Fitting a nanobody to the recombinase XerD

A lone tryptophan sits on a helix at one edge of our site, near a patch of nonpolar side chains and a loop carrying a glutamate and a lysine. The target is part of XerD, a bacterial site-specific recombinase, and the binder is a nanobody. Every structure and every effect on binding here is a prediction model's estimate, and none has been measured.

The target reads: MVTKFQKFLEKSDLSKSTVTSYVWTINHFLTQYEKIDKENLLAYKGYLIEHFKPQTVNLRLQALNKYLEFISKERLKLKFVKVQQKTSSKMLSAMQITSS

The starting nanobody reads: QVQLVESGGGLVRTGGSLRLSCAASGSIAEFSVFKWYRQAPGLQREWIATILTNDFPKYASSVEGRFTGSRENEETVYLYLNNLEPEDTAVYYCEVRDVVSDRSYWGQGTQVTVSS

Numbering runs sequentially along each chain, with no antibody scheme. Every mutation is in the binder, and each mutant is built on and compared with the best design so far, which we call the reference.

Does predicted binding survive Phe31Leu with Leu52Tyr intact? No, it weakens. In CDR1, Phe31 lies among the target's Thr3, Phe5, Ile26, Asn27, Leu30 and Tyr67, while Leu52 in CDR2 touches Asn27 and Leu30. The mutant cannot be placed reliably, so we can neither read its contacts nor blame one mutation.

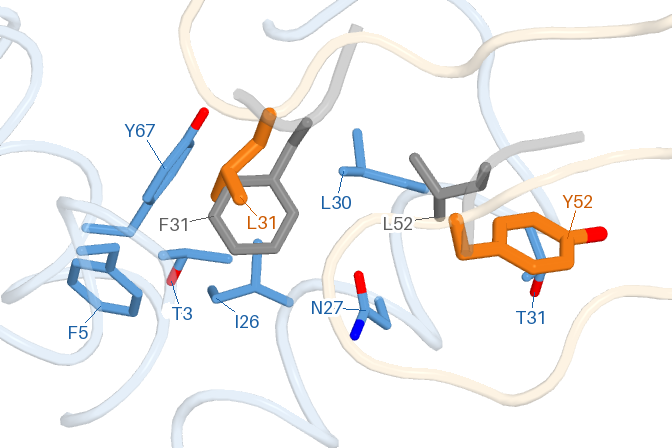
Phe31Leu and Leu52Tyr near the target's Phe5, Asn27, Leu30 and Tyr67, with old side chains gray, new ones orange and target residues blue. Throughout, dashed lines are the polar contacts of just the one model drawn; only those that persist from model to model count as bonds in the text.

True or false: the Leu52Arg mutant is predicted to bind less tightly than the reference. False; binding is roughly equal. Arginine trades leucine's packing for a hydrogen bond to the backbone of target Leu30. The binder's Thr53 and Asn54 reach target Met1, but its Phe56 loses Trp24, Asn27 and His28, so gains and losses may cancel.

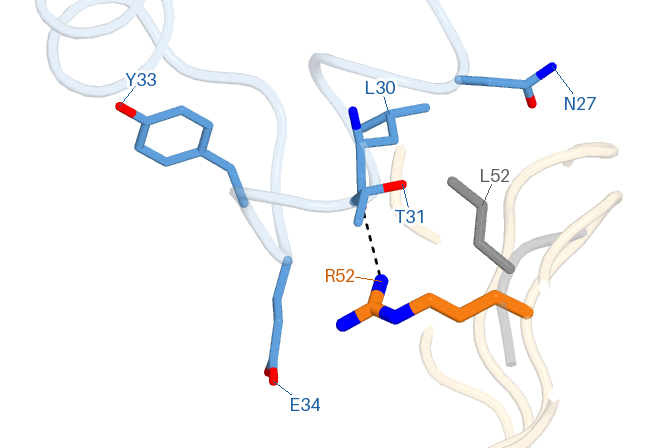
Leu52Arg beside the target's Asn27, Leu30 and Glu34.

Is it correct to say that Arg97Tyr with Val99Ile, both in CDR3, outperforms the reference in predicted binding? Incorrect; performance is on par. Tyrosine rests against the target's Glu34 and Lys35, giving up arginine's hydrogen bond to the Glu34 backbone. Isoleucine keeps target Leu30 and Ile36 and adds Tyr67. Meanwhile binder Asp102 loses its salt bridge to target Lys35, perhaps offsetting the extra packing.

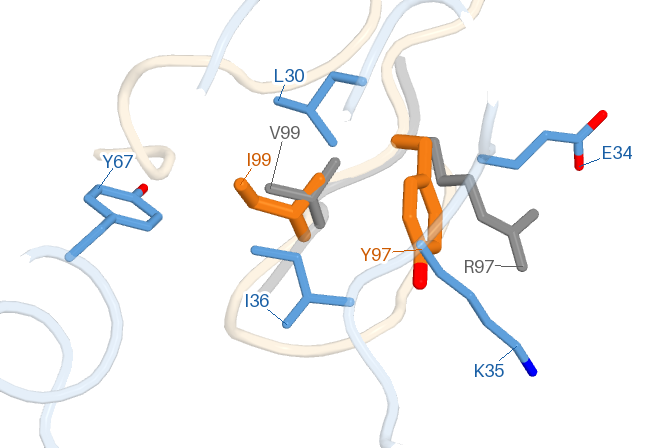
Arg97Tyr and Val99Ile with the target's Glu34, Lys35, Ile36 and Tyr67.

Would you rate Phe56Tyr as positive, negative or null for predicted affinity? Null, most likely. This CDR2 phenylalanine covers the target's Trp24, Asn27, His28 and Thr31. Tyrosine keeps the ring, but the modelled pose is too uncertain to say what its hydroxyl does.

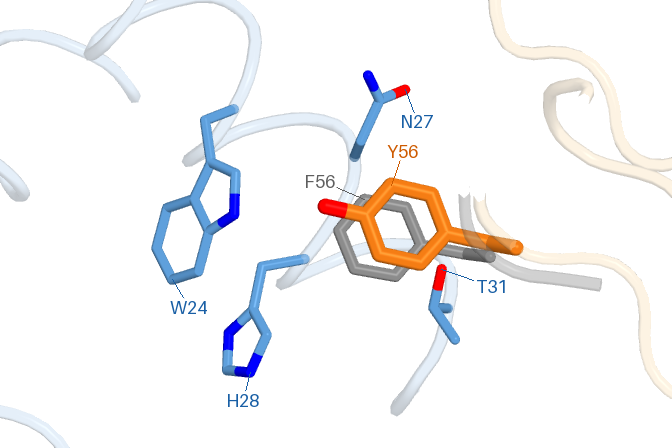
Phe56Tyr by the target's Trp24, Asn27, His28 and Thr31.

Is Leu52Val with Val99Pro an upgrade in predicted binding? Yes, it is, and both mutations enter the reference. Valine keeps the target's Asn27 and Leu30 and adds Thr31. Proline keeps Leu30 and Ile36, and a backbone-to-backbone hydrogen bond forms with Ile36, perhaps helped by a stiffer CDR3. Binder Arg97 gains a salt bridge to target Glu34, though binder Lys58 loses its bond to the Thr31 backbone. We cannot divide the credit between the two.

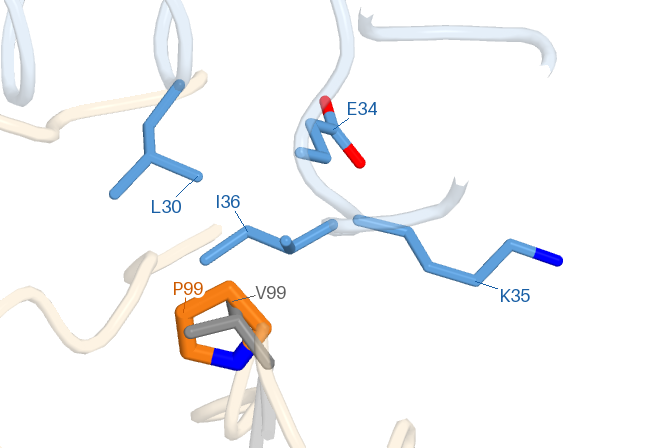
Val99Pro beside the target's Leu30, Glu34, Lys35 and Ile36.

Would Thr53Ser be expected to raise or lower binding? Neither, most likely. Serine touches target Asn27 just as threonine does, suggesting that the methyl group contributes little. Binder Glu74 loses contact with target Met1 at no apparent cost.

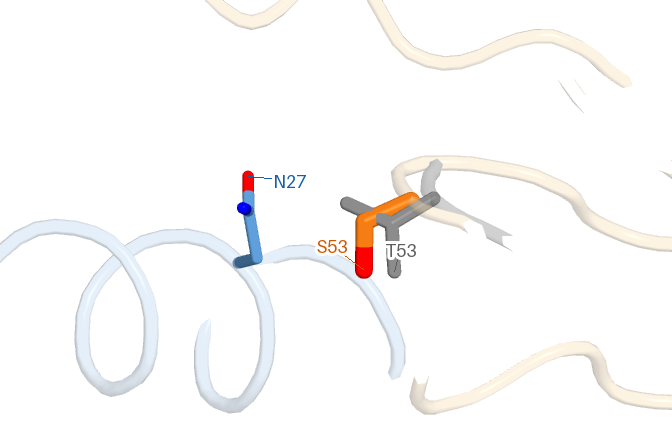
Thr53Ser next to the target's Asn27.

Does predicted binding survive Asp55Glu intact? Yes, intact, with no clear gain. The CDR2 aspartate only grazes target Trp24, whereas the longer glutamate hydrogen-bonds to it. A bond at the rim competes with water, which may be why it buys so little.

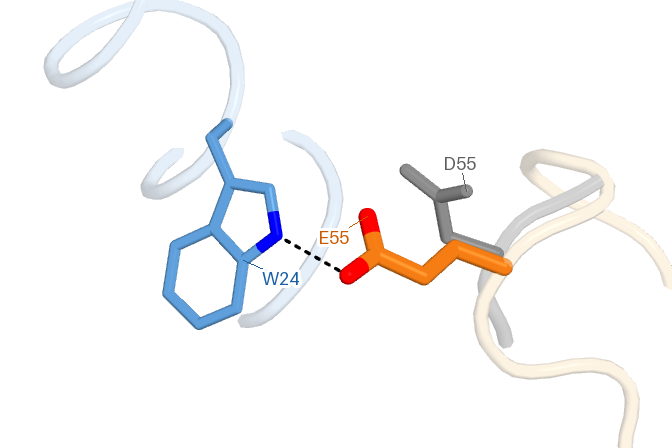
Asp55Glu next to the target's Trp24.

True or false: the Val52Ala mutant is predicted to bind less tightly than the reference. True. Alanine retains target Thr31 but no longer reaches Asn27 or Leu30, and target Glu34 loses both its contact with binder Val33 and its salt bridge to binder Arg97. A single methyl seems too small to fill this space.

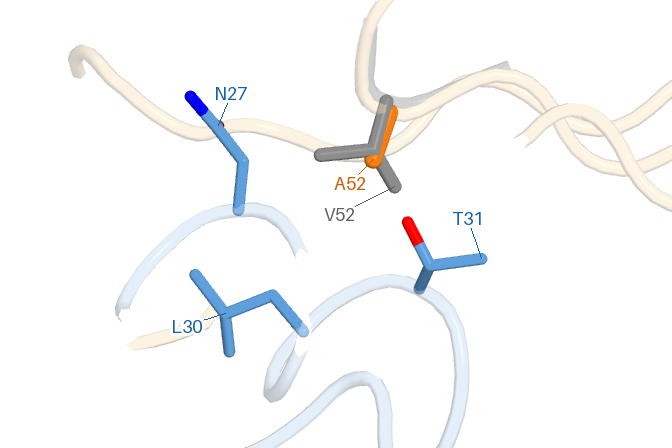
Val52Ala facing the target's Asn27, Leu30 and Thr31.

Is it correct to say that Phe56Trp outperforms the reference in predicted binding? Incorrect; the two are level. The larger ring keeps the target's Trp24, His28 and Thr31 and adds Asn27, and binder Lys58 regains its bond to the Thr31 backbone. Phenylalanine may already supply most of what this surface rewards.

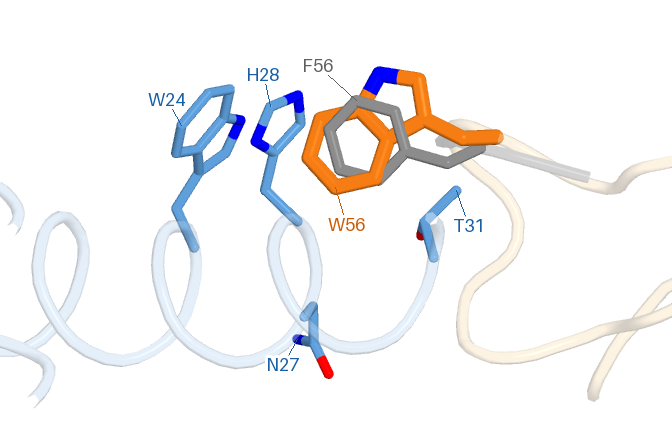
Phe56Trp against the target's Trp24, Asn27, His28 and Thr31.

Is Pro57Ile positive, negative or null for predicted affinity? Positive, most likely, and it joins the reference. Neither residue keeps up any contact with the target. Binder Arg97 settles against target Glu34, while binder Val33 loses Glu34 and binder Phe31 loses Val23 and Asn27. These contacts do not explain the gain; a change in the shape or freedom of CDR2 is one guess.

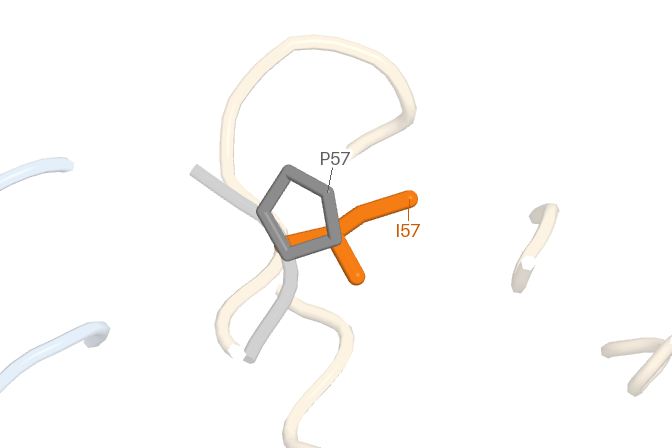
Pro57Ile, with no target residue close enough to draw.

Is Phe56Gln with Arg97Gln an upgrade in predicted binding? No, it's a downgrade. Gln56 still touches the target's Trp24, Asn27 and His28, but without an aromatic face. Gln97 stays against target Glu34, exchanging the salt bridge for a hydrogen bond to its backbone. Either the missing ring or the missing charge could be responsible.

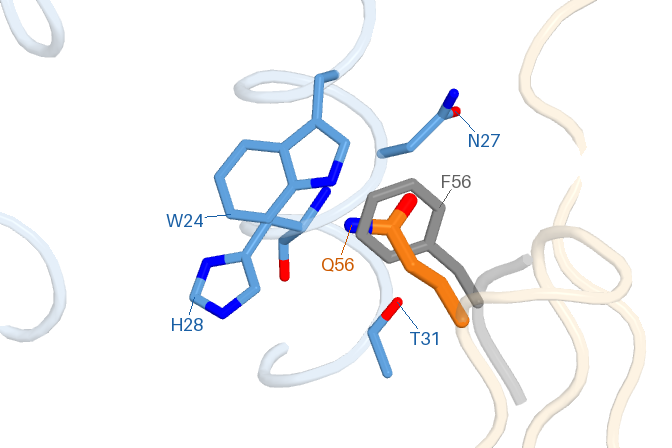
Phe56Gln near the target's Trp24, Asn27 and His28.

Would Glu30Tyr be expected to raise or lower binding? Lower it, most likely, and by a lot. This CDR1 glutamate touches the target's Thr3 and Lys4 and hydrogen-bonds to the backbone of Lys4 and Phe5. That is where a helix begins, and its free amide groups suit a carboxylate. Tyrosine lies against Lys4, Phe70 and Ile71 instead, and the packing apparently cannot replace those bonds.

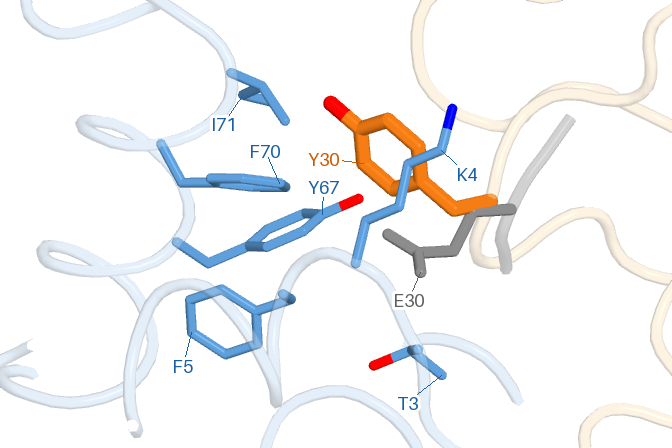
Glu30Tyr among the target's Lys4, Phe5, Phe70 and Ile71.

Does predicted binding survive Phe31Tyr intact? Yes, it is essentially unchanged. The ring keeps the target's Thr3, Ile26, Leu30 and Tyr67, loses Phe5 and makes no new hydrogen bond. This largely nonpolar patch seems to tolerate a hydroxyl without rewarding it.

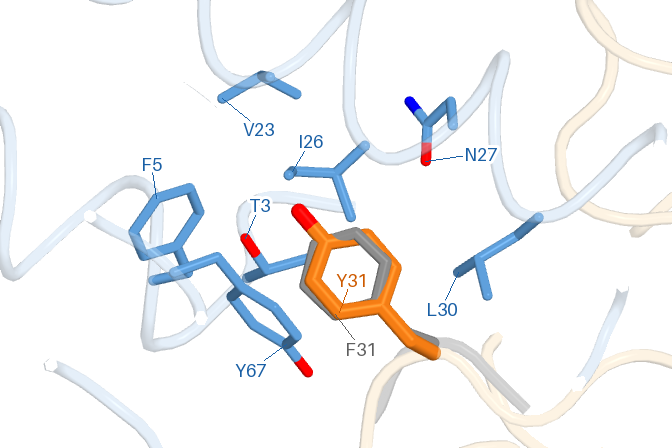
Phe31Tyr among the target's Phe5, Ile26, Leu30 and Tyr67.

True or false: the Pro99Tyr mutant is predicted to bind less tightly than the reference. True, and by a wide margin. Tyrosine keeps the target's Leu30 and Ile36, adds Glu34 and Lys35, and gains hydrogen bonds to Tyr33, Glu34 and Lys73. But the backbone bond to Ile36 goes, and binder Arg97 and Asp102 lose their packing against that target loop. Despite its extra contacts, the bulky ring may be disturbing the fit of CDR3.

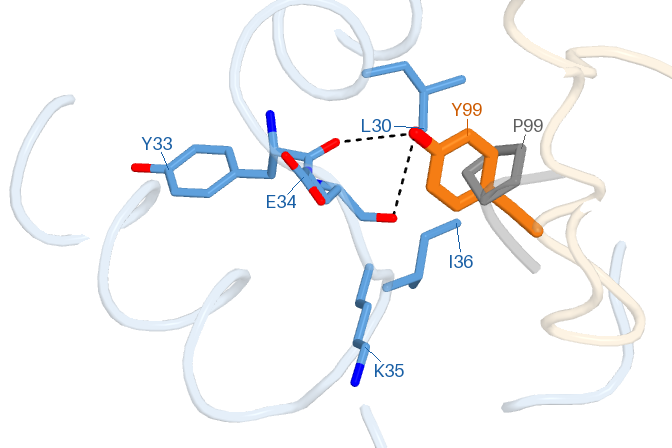
Pro99Tyr beside the target's Tyr33, Glu34, Lys35 and Ile36.

Is it correct to say that Phe31Trp with Phe56Met outperforms the reference in predicted binding? Incorrect; it underperforms. Trp31 adds the target's Val23 and Asn27, hydrogen-bonding to the latter, and Met56 keeps phenylalanine's partners and adds Thr31. Yet binder Glu30 loses its bond to the backbone of target Phe5. Crowding in CDR1 or the lost ring at 56 could each explain the drop.

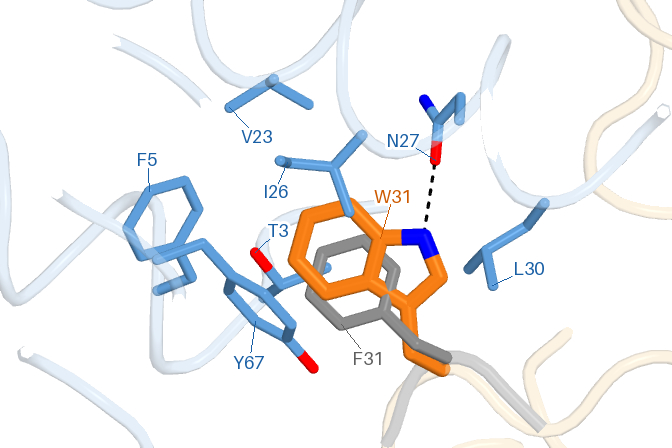
Phe31Trp among the target's Phe5, Val23, Asn27 and Tyr67.

How does Glu30Gln rate for predicted affinity: positive, negative or null? Negative, most likely. Glutamine keeps both bonds to the backbone of target Lys4 and Phe5 and adds one to Thr3, while binder Phe31 trades Thr3 for Asn27. With shape and bonds preserved, we can infer that the negative charge matters, as suits the positive end of a helix with a lysine nearby.

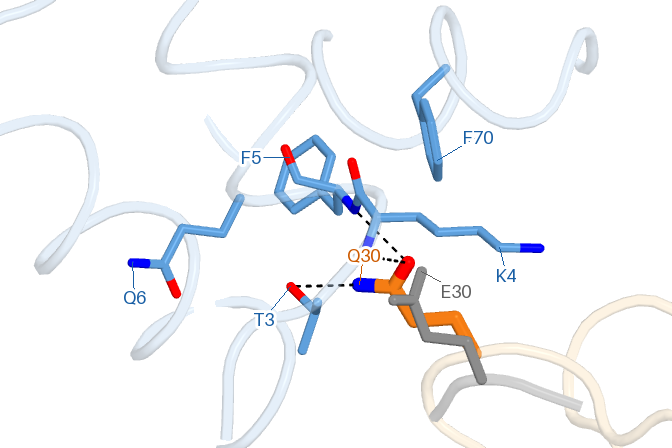
Glu30Gln by the target's Thr3, Lys4 and Phe5.

Is Arg97Ser an upgrade in predicted binding? No, it's a sideways move. Serine gives up the packing and salt bridge with target Glu34 and finds no lasting partner. Arginine therefore seems to contribute little overall, which turns suspicion toward Phe56Gln in the earlier glutamine pair.

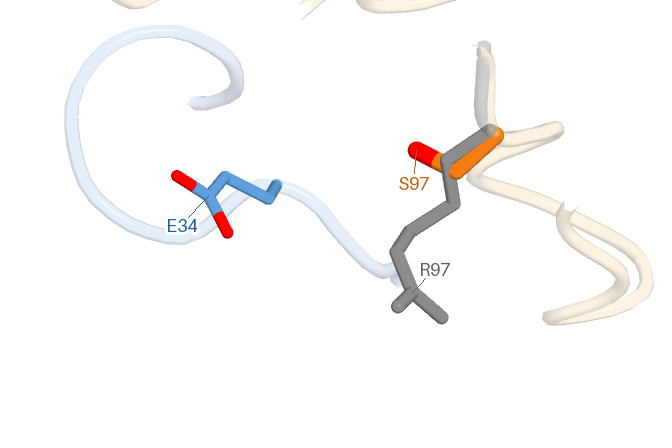
Arg97Ser near the target's Glu34.

Would Arg97Tyr, on its own, be expected to raise or lower binding? Raise it, most likely, and greatly, so it enters the reference. Tyrosine leaves target Glu34 to lie against target Lys35, whose long carbon chain suits a ring, and hydrogen-bonds to the Ile36 backbone. Binder Phe31 regains Val23 and Asn27, and Val33 regains Glu34, though a few other contacts lapse. Recall that this mutation brought no gain alongside Val99Ile, where the Ile36 bond was absent. The different residues now at binder positions 52, 57 and 99 may let it sit better.

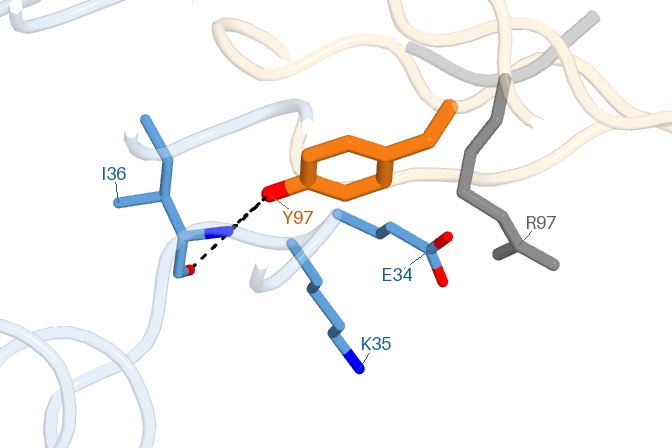
Arg97Tyr beside the target's Glu34, Lys35 and Ile36.

Does predicted binding survive Phe56Leu intact? No, it weakens. Leucine holds the target's Asn27 and Thr31 but loses Trp24 and His28, and binder Lys58 loses a bond to the Gln32 backbone. Being nonpolar seems insufficient here without a broad ring to meet those two aromatic neighbors.

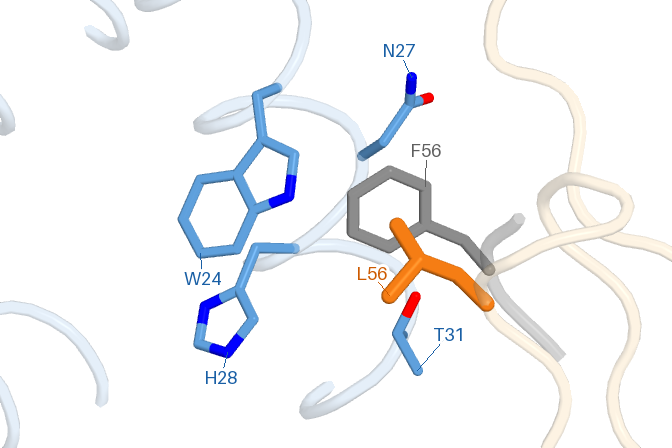
Phe56Leu facing the target's Trp24, Asn27, His28 and Thr31.

The best design overall carries Leu52Val, Pro57Ile, Arg97Tyr and Val99Pro. It is predicted to bind far better than the starting nanobody, with a confidently modelled interface.

Its sequence reads: QVQLVESGGGLVRTGGSLRLSCAASGSIAEFSVFKWYRQAPGLQREWIATIVTNDFIKYASSVEGRFTGSRENEETVYLYLNNLEPEDTAVYYCEVYDPVSDRSYWGQGTQVTVSS

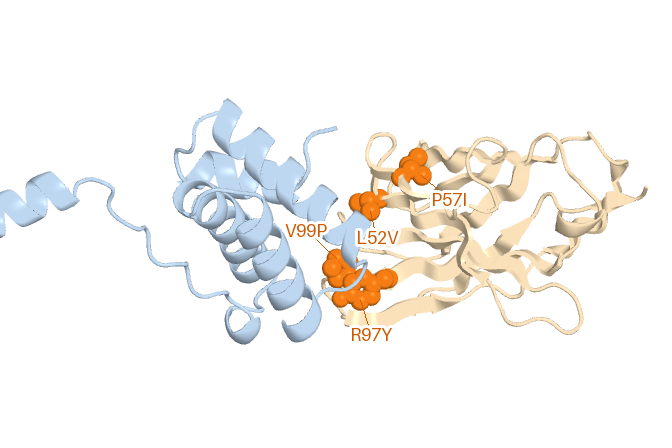
The final complex, with the target pale blue, the binder pale orange and side chains that differ from the start as orange spheres.

So what does this target want? In CDR1, the predictions favor glutamate at binder position 30, against the backbone of target Lys4 and Phe5, and phenylalanine or tyrosine at 31, on the patch around Ile26, Leu30 and Tyr67. In CDR2 they favor valine at 52, an aromatic ring at 56 over target Trp24 and His28, and isoleucine over proline at 57, for reasons the contacts leave open. In CDR3 they favor tyrosine at 97 with compact proline at 99, both meeting target Ile36. The final model also pairs target Glu34 with the binder's Lys35 and Lys58, though no mutant tests those bridges.

The predictions argue against removing the charge at binder position 30, shrinking 52 to alanine, giving up the ring at 56 or putting a bulky aromatic at 99. They also warn us that extra contacts need not improve a design, and that a mutation which brings nothing in one setting may help greatly in another.